Shaping a nanobody against a DUF4354 protein

The target is a DUF4354 domain-containing protein from Enterobacterales. Its site is mostly a set of strands, mixing hydrophobic and charged side chains, beside a short helix. The binder is a 122-residue nanobody. Every structure and binding effect here is computed, not measured.

Target sequence: MKMSYVICSALLALTTISAHASPVKTPDLRIDAFKKEQGALAQRGELLYEVVFDVNVANLQNEDFKMPKSCFILSDEKGNKVVSSGISANLLMHYGGLDSKEGIVMFTSKDKNIYDMSLVRWSSTGCQSNTAKG

Starting nanobody: QVQLVESGGGSVQPGGSLRLSCVVSGYTSIYPIFGWFRQVPGKGLEWVSGINWNDGTTYYADSVKGRFTISQDNAKNTVYLQMNSLKPEDTAMYYCAAFRELDGYFIVSLYWGKGTQVTVSS

Here is the predicted structure of the unmutated complex.
């Protein structure tokens, strides 16, 4: 069910006529993330801690969002950050206007503090390391 | 660390062929499927093909079935994508990536190559 009702209630600010507002061409994404499971993996005799999130990614714009090469960042209140180690491929595909997709995002760390981290956001930069650009 | 290095891109005419290579170094036990994404300029990523390093199972997107063949050479730590009957629509930057299956999803690892350009034009 598609509803256009959101449009009507906000436009009473006609005095602003949006003369300063340009059409927004940058996509807006909403990320909802819920931890699904956590565990440890043995690799070369070292433990790697893994958390798995169920993720919903929504394109909030009426325009298509052409998903670039990108990643997800897991963070906590202390400023610790971990770059995603795995992303379900469907989340990296094309989004139509107002489309959303469900998928999985995984994070892996040698530090067990990853189990206590819960804020997930999308990023098009800082994707090649364990440290995201702030 | 896992590293993936693509090569073999180039320019060809429609109907031509190219063979892409991806040299894999580092650990692959967590993400045992190796394969290819592509990106047409100004468009999103499209999954193309993968091969399970351990058992040789192959996977193809519908758009390339019958034209592309993925294979592996474990002795050289290399995955190949033989691309035949190339079309202008196959023009893209091709990235090698490692994948894992979970809950019906293909999970793409953090480790992506820098890409190799394929251009198909008259």
């Amino acid at each position: 069910m598609k509803m256009s009702y959101v449009i009507c209630s906000a436009l009473l600010a006609l005095t602003t006529i949006s003369a300063h507002a340009s059409p927004v061409k940058t996509p807006d994404l909403r990320i909802d993330a819920f931890k699904k499971e956590q565990g440890a993996l043995a690799q070369r005799g070292e433990l790697l801690y893994e958390v798995v999130f169920d993720v919903n990614v929504a394109n909030l714009q009426n325009e298509d969002f052409k998903m670039p090469k990108s990643c997800f960042i897991l963070s906590d209140e202390k400023g610790n950050k971990v770059v995603s180690s795995g992303i379900s491929a469907n989340l990296l595909m094309h989004y139509g206007g107002l489309d959303s997709k469900e998928g999985i995002v995984m994070f892996t760390s040698k530090d067990k503090n990853i189990y206590d981290m819960s804020l997930v956001r999308w990023s098009s930069t800082g994707c090649q390391s364990n440290t995201a650009k702030g | 660390q896992v590293q993936l290095v693509e090569s073999g891109g180039g320019s060809v005419q429609p109907g031509g062929s190219l063979r892409l290579s991806c040299v894999v170094s580092g650990y692959t036990s967590i993400y045992p499927i190796f394969g290819w994404f592509r990106q047409v300029p100004g468009k999103g990523l499209e999954w193309v093909s993968g091969i399970n390093w351990n058992d040789g199972t192959t996977y193809y997107a519908d758009s390339v079935k019958g034209r592309f063949t993925i294979s592996q050479d474990n002795a050289k730590n290399t995955v190949y994508l033989q691309m035949n009957s190339l079309k202008p629509e196959d023009t893209a930057m091709y990235y090698c990536a490692a994948f894992r299956e979970l809950d019906g999803y293909f999970i793409v690892s953090l480790y992506w190559g820098k890409g190799t350009q394929v251009t198909v034009s008259s």

Numbering runs sequentially along each chain, without an antibody scheme. At the start, the nanobody's CDR3 loop pairs its backbone with the target's Ser85, Ile87 and Ala89, while CDR1 and the framework touch nearby. Every substitution is in the nanobody, and each variant is built on and compared with the template, the best design so far.

Once Leu102Tyr is made in CDR3, the predicted interaction is strengthened. Leucine reached only the target's Met106. Tyrosine keeps that contact, spreads over Lys36, Glu37, Val52 and Ile104, and hydrogen-bonds to Glu37. A broad ring with a polar tip seems to suit this partly greasy, partly charged patch. This variant becomes the template.

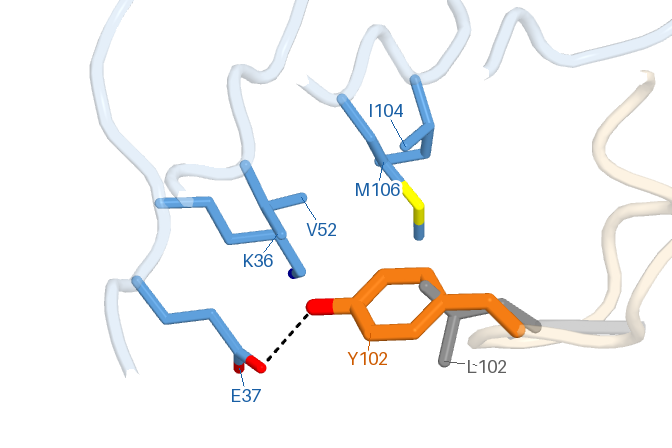
Leu102Tyr beside Lys36, Glu37, Val52, Ile104 and Met106, with the old side chain gray, the new one orange and target residues blue. Only one of the repeated predictions is pictured each time, with dashes for its possible hydrogen bonds; some don't hold up in repeat predictions, and the text doesn't count them.

Looking at Gly26Asn/Thr28Phe/Tyr31Gln/Ile107Lys, the predicted verdict is strongly unfavorable, and the nanobody cannot be placed reliably. In CDR1, Thr28 had hydrogen-bonded to the target's Gln43, and Tyr31 to the backbone of Ser85 and Gly86. In CDR3, Ile107 sat against the target's Gly86, Ile87, Ser88, Ile104 and Met106. Burying a charge there is a plausible problem, though no substitution is tested alone.

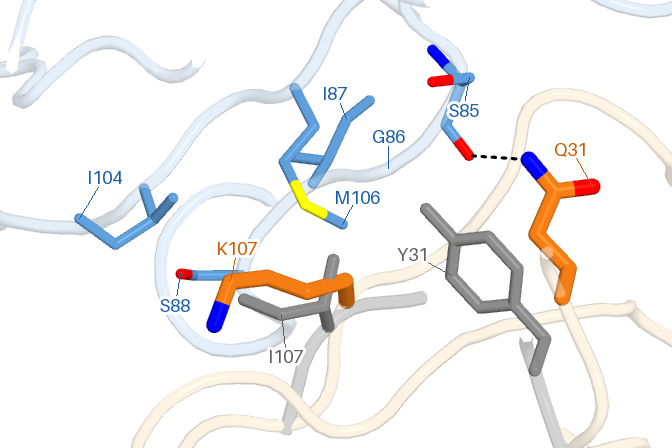
Ile107Lys and Tyr31Gln with the target's Ser85 to Ser88, Ile104 and Met106.

For the Arg100Pro/Tyr102His/Leu110Val/Tyr111Phe variant, the model expects far worse binding, again without a trustworthy pose. These CDR3 changes remove Arg100's salt bridge to the target's Glu50, shrink the ring at 102, and alter residues that touched the target's Cys71, Val83, Cys127 and Asn130. Proline may also strain the loop, but the blame cannot be divided.

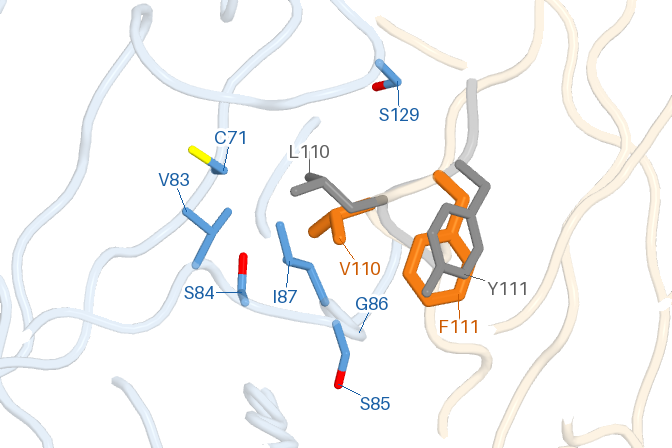
Leu110Val and Tyr111Phe near the target's Cys71, Val83 to Ile87 and Ser129.

Introducing Arg100Tyr lowers predicted binding. Tyrosine still lies against the target's Met106 but cannot form the salt bridge with Glu50, and CDR1 loses contacts with Gln43 and Ser85. Arginine's positive charge appears to supply something that packing alone does not.

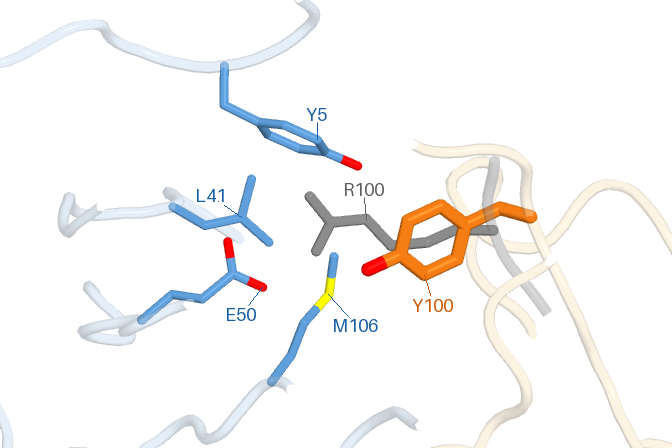
Arg100Tyr with the target's Tyr5, Leu41, Glu50 and Met106.

If I had to sum up the prediction for Tyr31Arg/Arg100Glu/Tyr102Asp/Leu110Gly, it would be much worse. Positions 31 and 100 lose steady contact, Asp102 only grazes the target's Met106, and Gly110 hardly reaches Ser85. The new acids replace the partners of the target's Glu50 and Glu37, so repulsion may compound the lost packing.

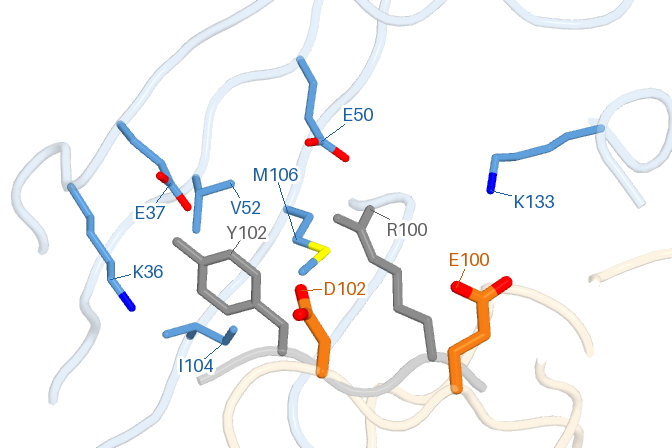
Tyr102Asp and Arg100Glu with the target's Lys36, Glu37, Glu50, Val52, Ile104 and Met106.

My guess from the model is that Ile107Val/Leu110Ile leaves binding about unchanged. Valine touches the same target residues as the isoleucine it replaces. Ile110 gives up leucine's contacts with the target's Cys71, Val83 and Cys127 but keeps the backbone hydrogen bond to Ser85, hinting that those contacts are dispensable. The template stays.

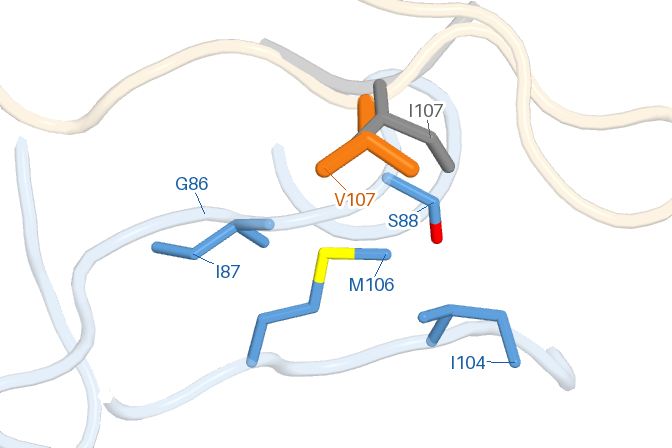
Ile107Val with the target's Gly86 to Ser88, Ile104 and Met106, the old binder overlaid on the new pose.

Once Val108Ala/Leu110Asp is made, the modelled interaction is strengthened. Ala108 loses valine's contacts with the target's Ala89 and Leu92, and Asp110 rests against Ser85 instead of leucine's hydrophobic neighbors. Both keep their backbone hydrogen bonds, to Ile87 and Ser85 respectively. The contacts do not readily explain the gain. Both substitutions enter the template.

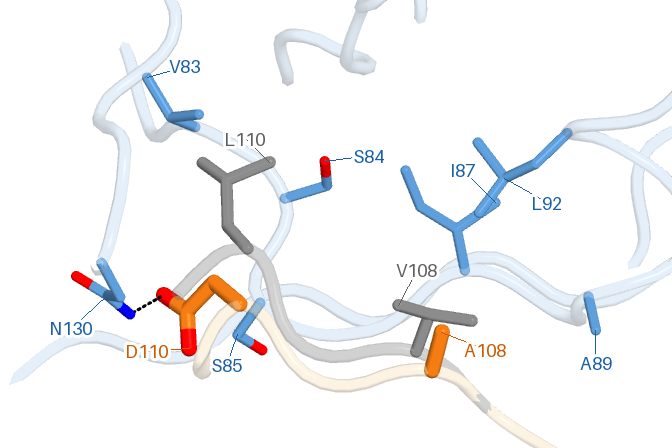
Leu110Asp and Val108Ala with the target's Val83 to Ser85, Ile87, Ala89 and Leu92.

Looking at the reversal Asp110Leu, the computed verdict is unfavorable. Leucine only brushes the target's Ser84, Ser85 and Gln128, and the backbone bond to Ser85 disappears. With Ala108 in place, aspartate therefore matters, perhaps because a small polar side chain sits more comfortably beside these serines.

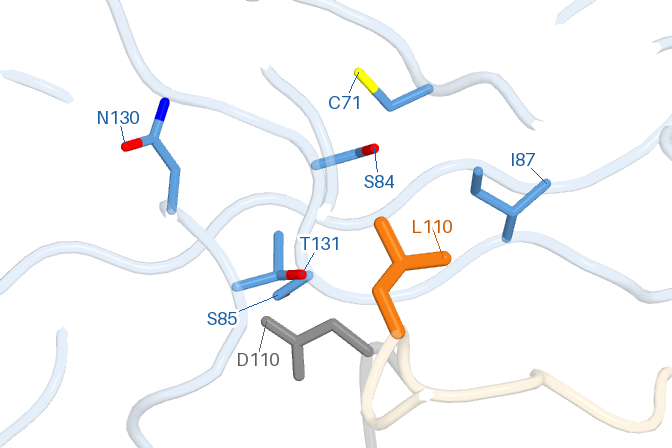
Asp110Leu near the target's Cys71, Ser84, Ser85, Ile87 and Asn130.

For the Ile30Trp/Phe99Trp/Phe106Gln/Asp110Leu variant, predicted binding is far worse. Trp30 keeps CDR1's contacts with the target's Leu41 and Gln43 and adds Met3, while position 99 still has no steady contact. Gln106 and Leu110 retain their backbone bonds. Leu110 was already unfavorable alone, but the contacts leave the larger drop unexplained.

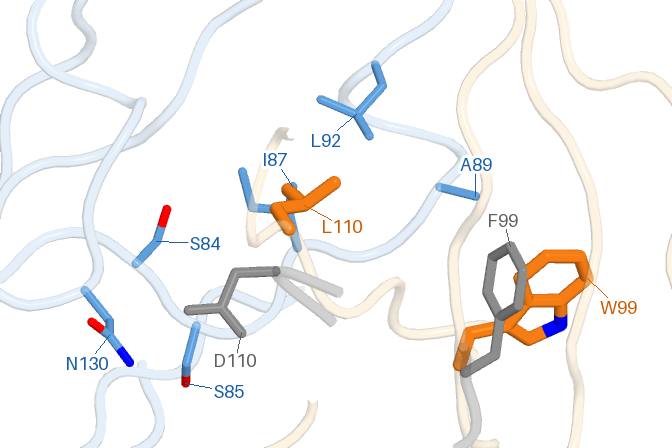
Asp110Leu and Phe99Trp with the target's Ser84, Ser85, Ile87, Ala89 and Leu92.

Introducing Phe106Val leaves predicted binding intact. Either residue meets the target through a backbone hydrogen bond with Ala89, which likely explains why the ring is expendable. The template is unchanged.

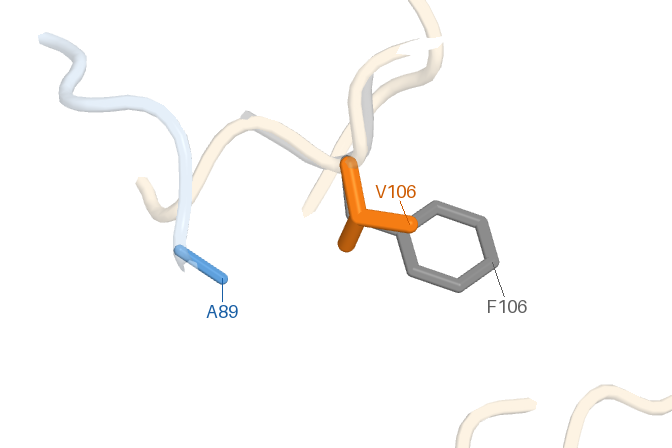
Phe106Val beside the target's Ala89.

In a word, the prediction for Asp110Asn is neutral. Asparagine keeps aspartate's interactions with the target's Ser85 and adds a hydrogen bond to the backbone of Ser84. Size and polarity seem to count here more than negative charge. Asp110 stays.

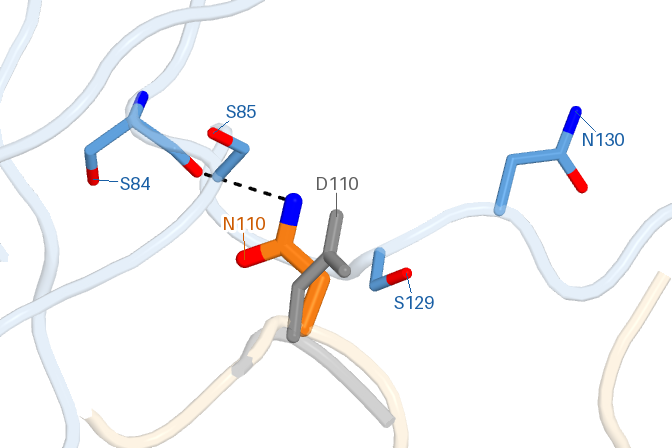
Asp110Asn with the target's Ser84, Ser85, Ser129 and Asn130.

My guess from the model is that Tyr102Ser/Phe106Tyr greatly weakens binding. Tyr106 preserves the backbone bond to the target's Ala89. Ser102, however, loses Lys36, Glu37 and Val52 and scarcely reaches Ile104 and Met106, while the nanobody's Asp103 ends up near the like-charged Glu37. Losing the ring at 102 is the likelier cause, though it is not isolated.

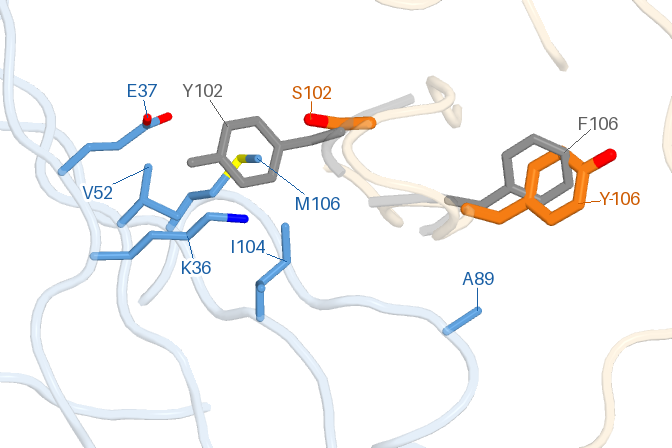
Tyr102Ser and Phe106Tyr with the target's Lys36, Glu37, Val52, Ala89, Ile104 and Met106.

Once Tyr31Trp/Trp53Leu/Phe106Leu/Ile107Val is made, the predicted interaction is strengthened. Trp31 adds a light touch on the target's Met106 to faint contacts with Ser85 and Gly86. Position 53, in CDR2, has no steady contact before or after, and Leu106 and Val107 keep their predecessors' partners. So little changes that no substitution can claim the credit. All four join the template.

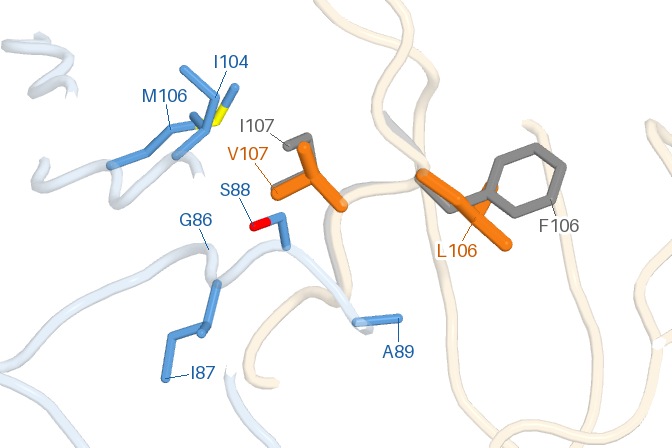
Ile107Val and Phe106Leu with the target's Gly86 to Ala89, Ile104 and Met106.

Looking at Gly26Leu/Tyr27Phe in CDR1, the computed verdict is neutral. Position 26 still just skims the target's Arg44. Position 27 hydrogen-bonds to that arginine through its backbone, so the tyrosine hydroxyl appears unnecessary. Neither change is carried forward.

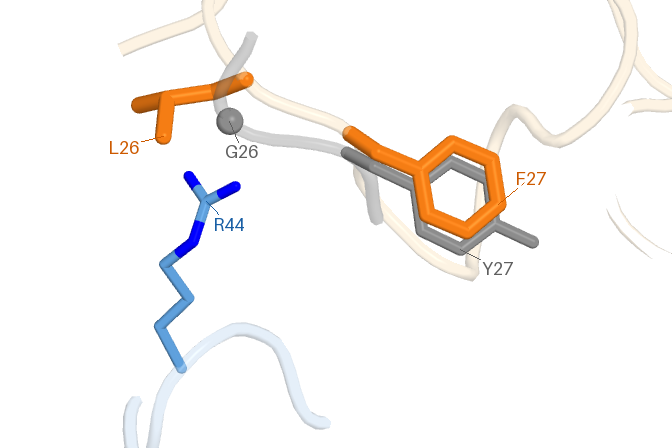
Tyr27Phe and Gly26Leu beside the target's Arg44.

For the Val107Trp/Tyr111Arg variant, modelled binding is far worse, and no convincing complex emerges. Tyr111 had no steady contact, whereas Val107 nestled between the target's Gly86 to Ser88 stretch and its Ile104 and Met106. Tryptophan is probably too large for that space, although the arginine could contribute.

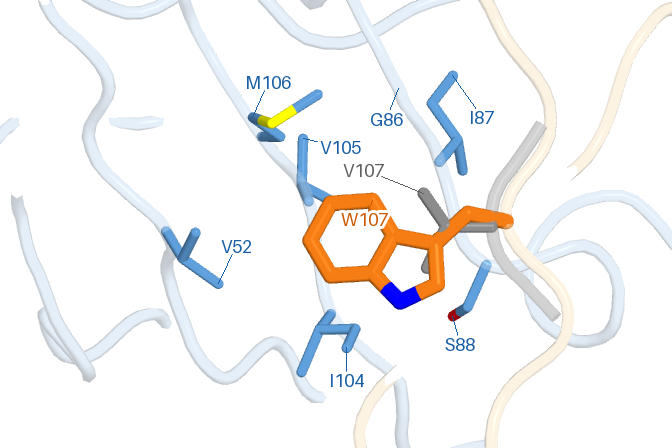
Val107Trp with the target's Val52, Gly86 to Ser88 and Ile104 to Met106.

Introducing Tyr102Phe/Tyr105Ser/Ala108Val/Tyr111Arg lowers predicted binding. Phe102 keeps tyrosine's packing but loses the hydrogen bond to the target's Glu37. Tyr105 had covered the target's Ser88, Asn90 and Glu102 to Ile104, whereas serine just grazes Ser88. Val108 gains packing against Ile87, and Arg111 bonds to the backbone of Ser129, but these gains apparently fall short. The pose survives with Arg111, adding to the suspicion against Trp107.

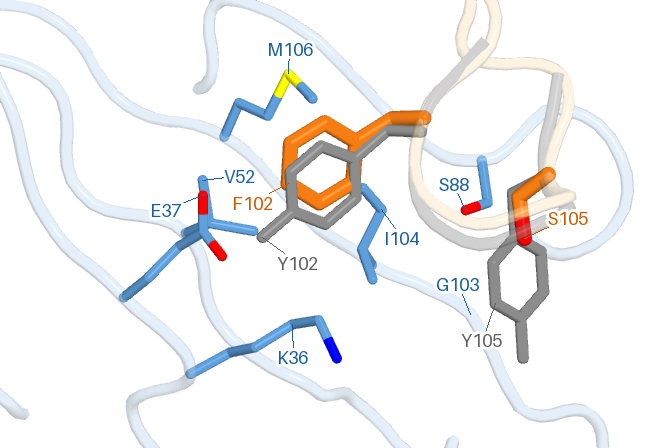
Tyr102Phe and Tyr105Ser with the target's Lys36, Glu37, Val52, Ser88, Gly103, Ile104 and Met106.

The best design overall carries Tyr31Trp/Trp53Leu/Leu102Tyr/Phe106Leu/Ile107Val/Val108Ala/Leu110Asp. It is predicted to bind far better than the starting nanobody, with a confidently modelled interface.

Final nanobody: QVQLVESGGGSVQPGGSLRLSCVVSGYTSIWPIFGWFRQVPGKGLEWVSGINLNDGTTYYADSVKGRFTISQDNAKNTVYLQMNSLKPEDTAMYYCAAFREYDGYLVASDYWGKGTQVTVSS

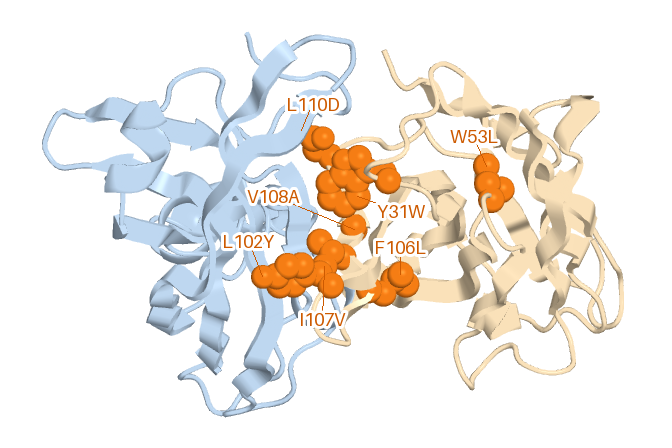
The final complex, with the target pale blue, the nanobody pale orange and side chains that differ from the start shown as orange spheres.

The predictions favor a CDR3 whose positions 106, 108 and 110 pair through their backbones with the target's Ala89, Ile87 and Ser85. Position 106 tolerates several hydrophobic side chains, and alanine suffices at 108 alongside a small polar residue, aspartate or asparagine, at 110. Position 107 suits valine or isoleucine against the target's Ile104 and Met106.

Around that core, the models favor Arg100 for the target's Glu50 and Tyr102 for packing and a hydrogen bond to Glu37. They also retain Asp103's salt bridge to Lys36 and Tyr105's broad ring contact, with support from CDR1 and the framework. The clearest things to avoid are trading away Arg100 and restoring Leu110 beside Ala108. On the less direct evidence of combined substitutions, the predictions also discourage small residues at 102 or 105, acids at 100 or 102, and charge or bulk at 107.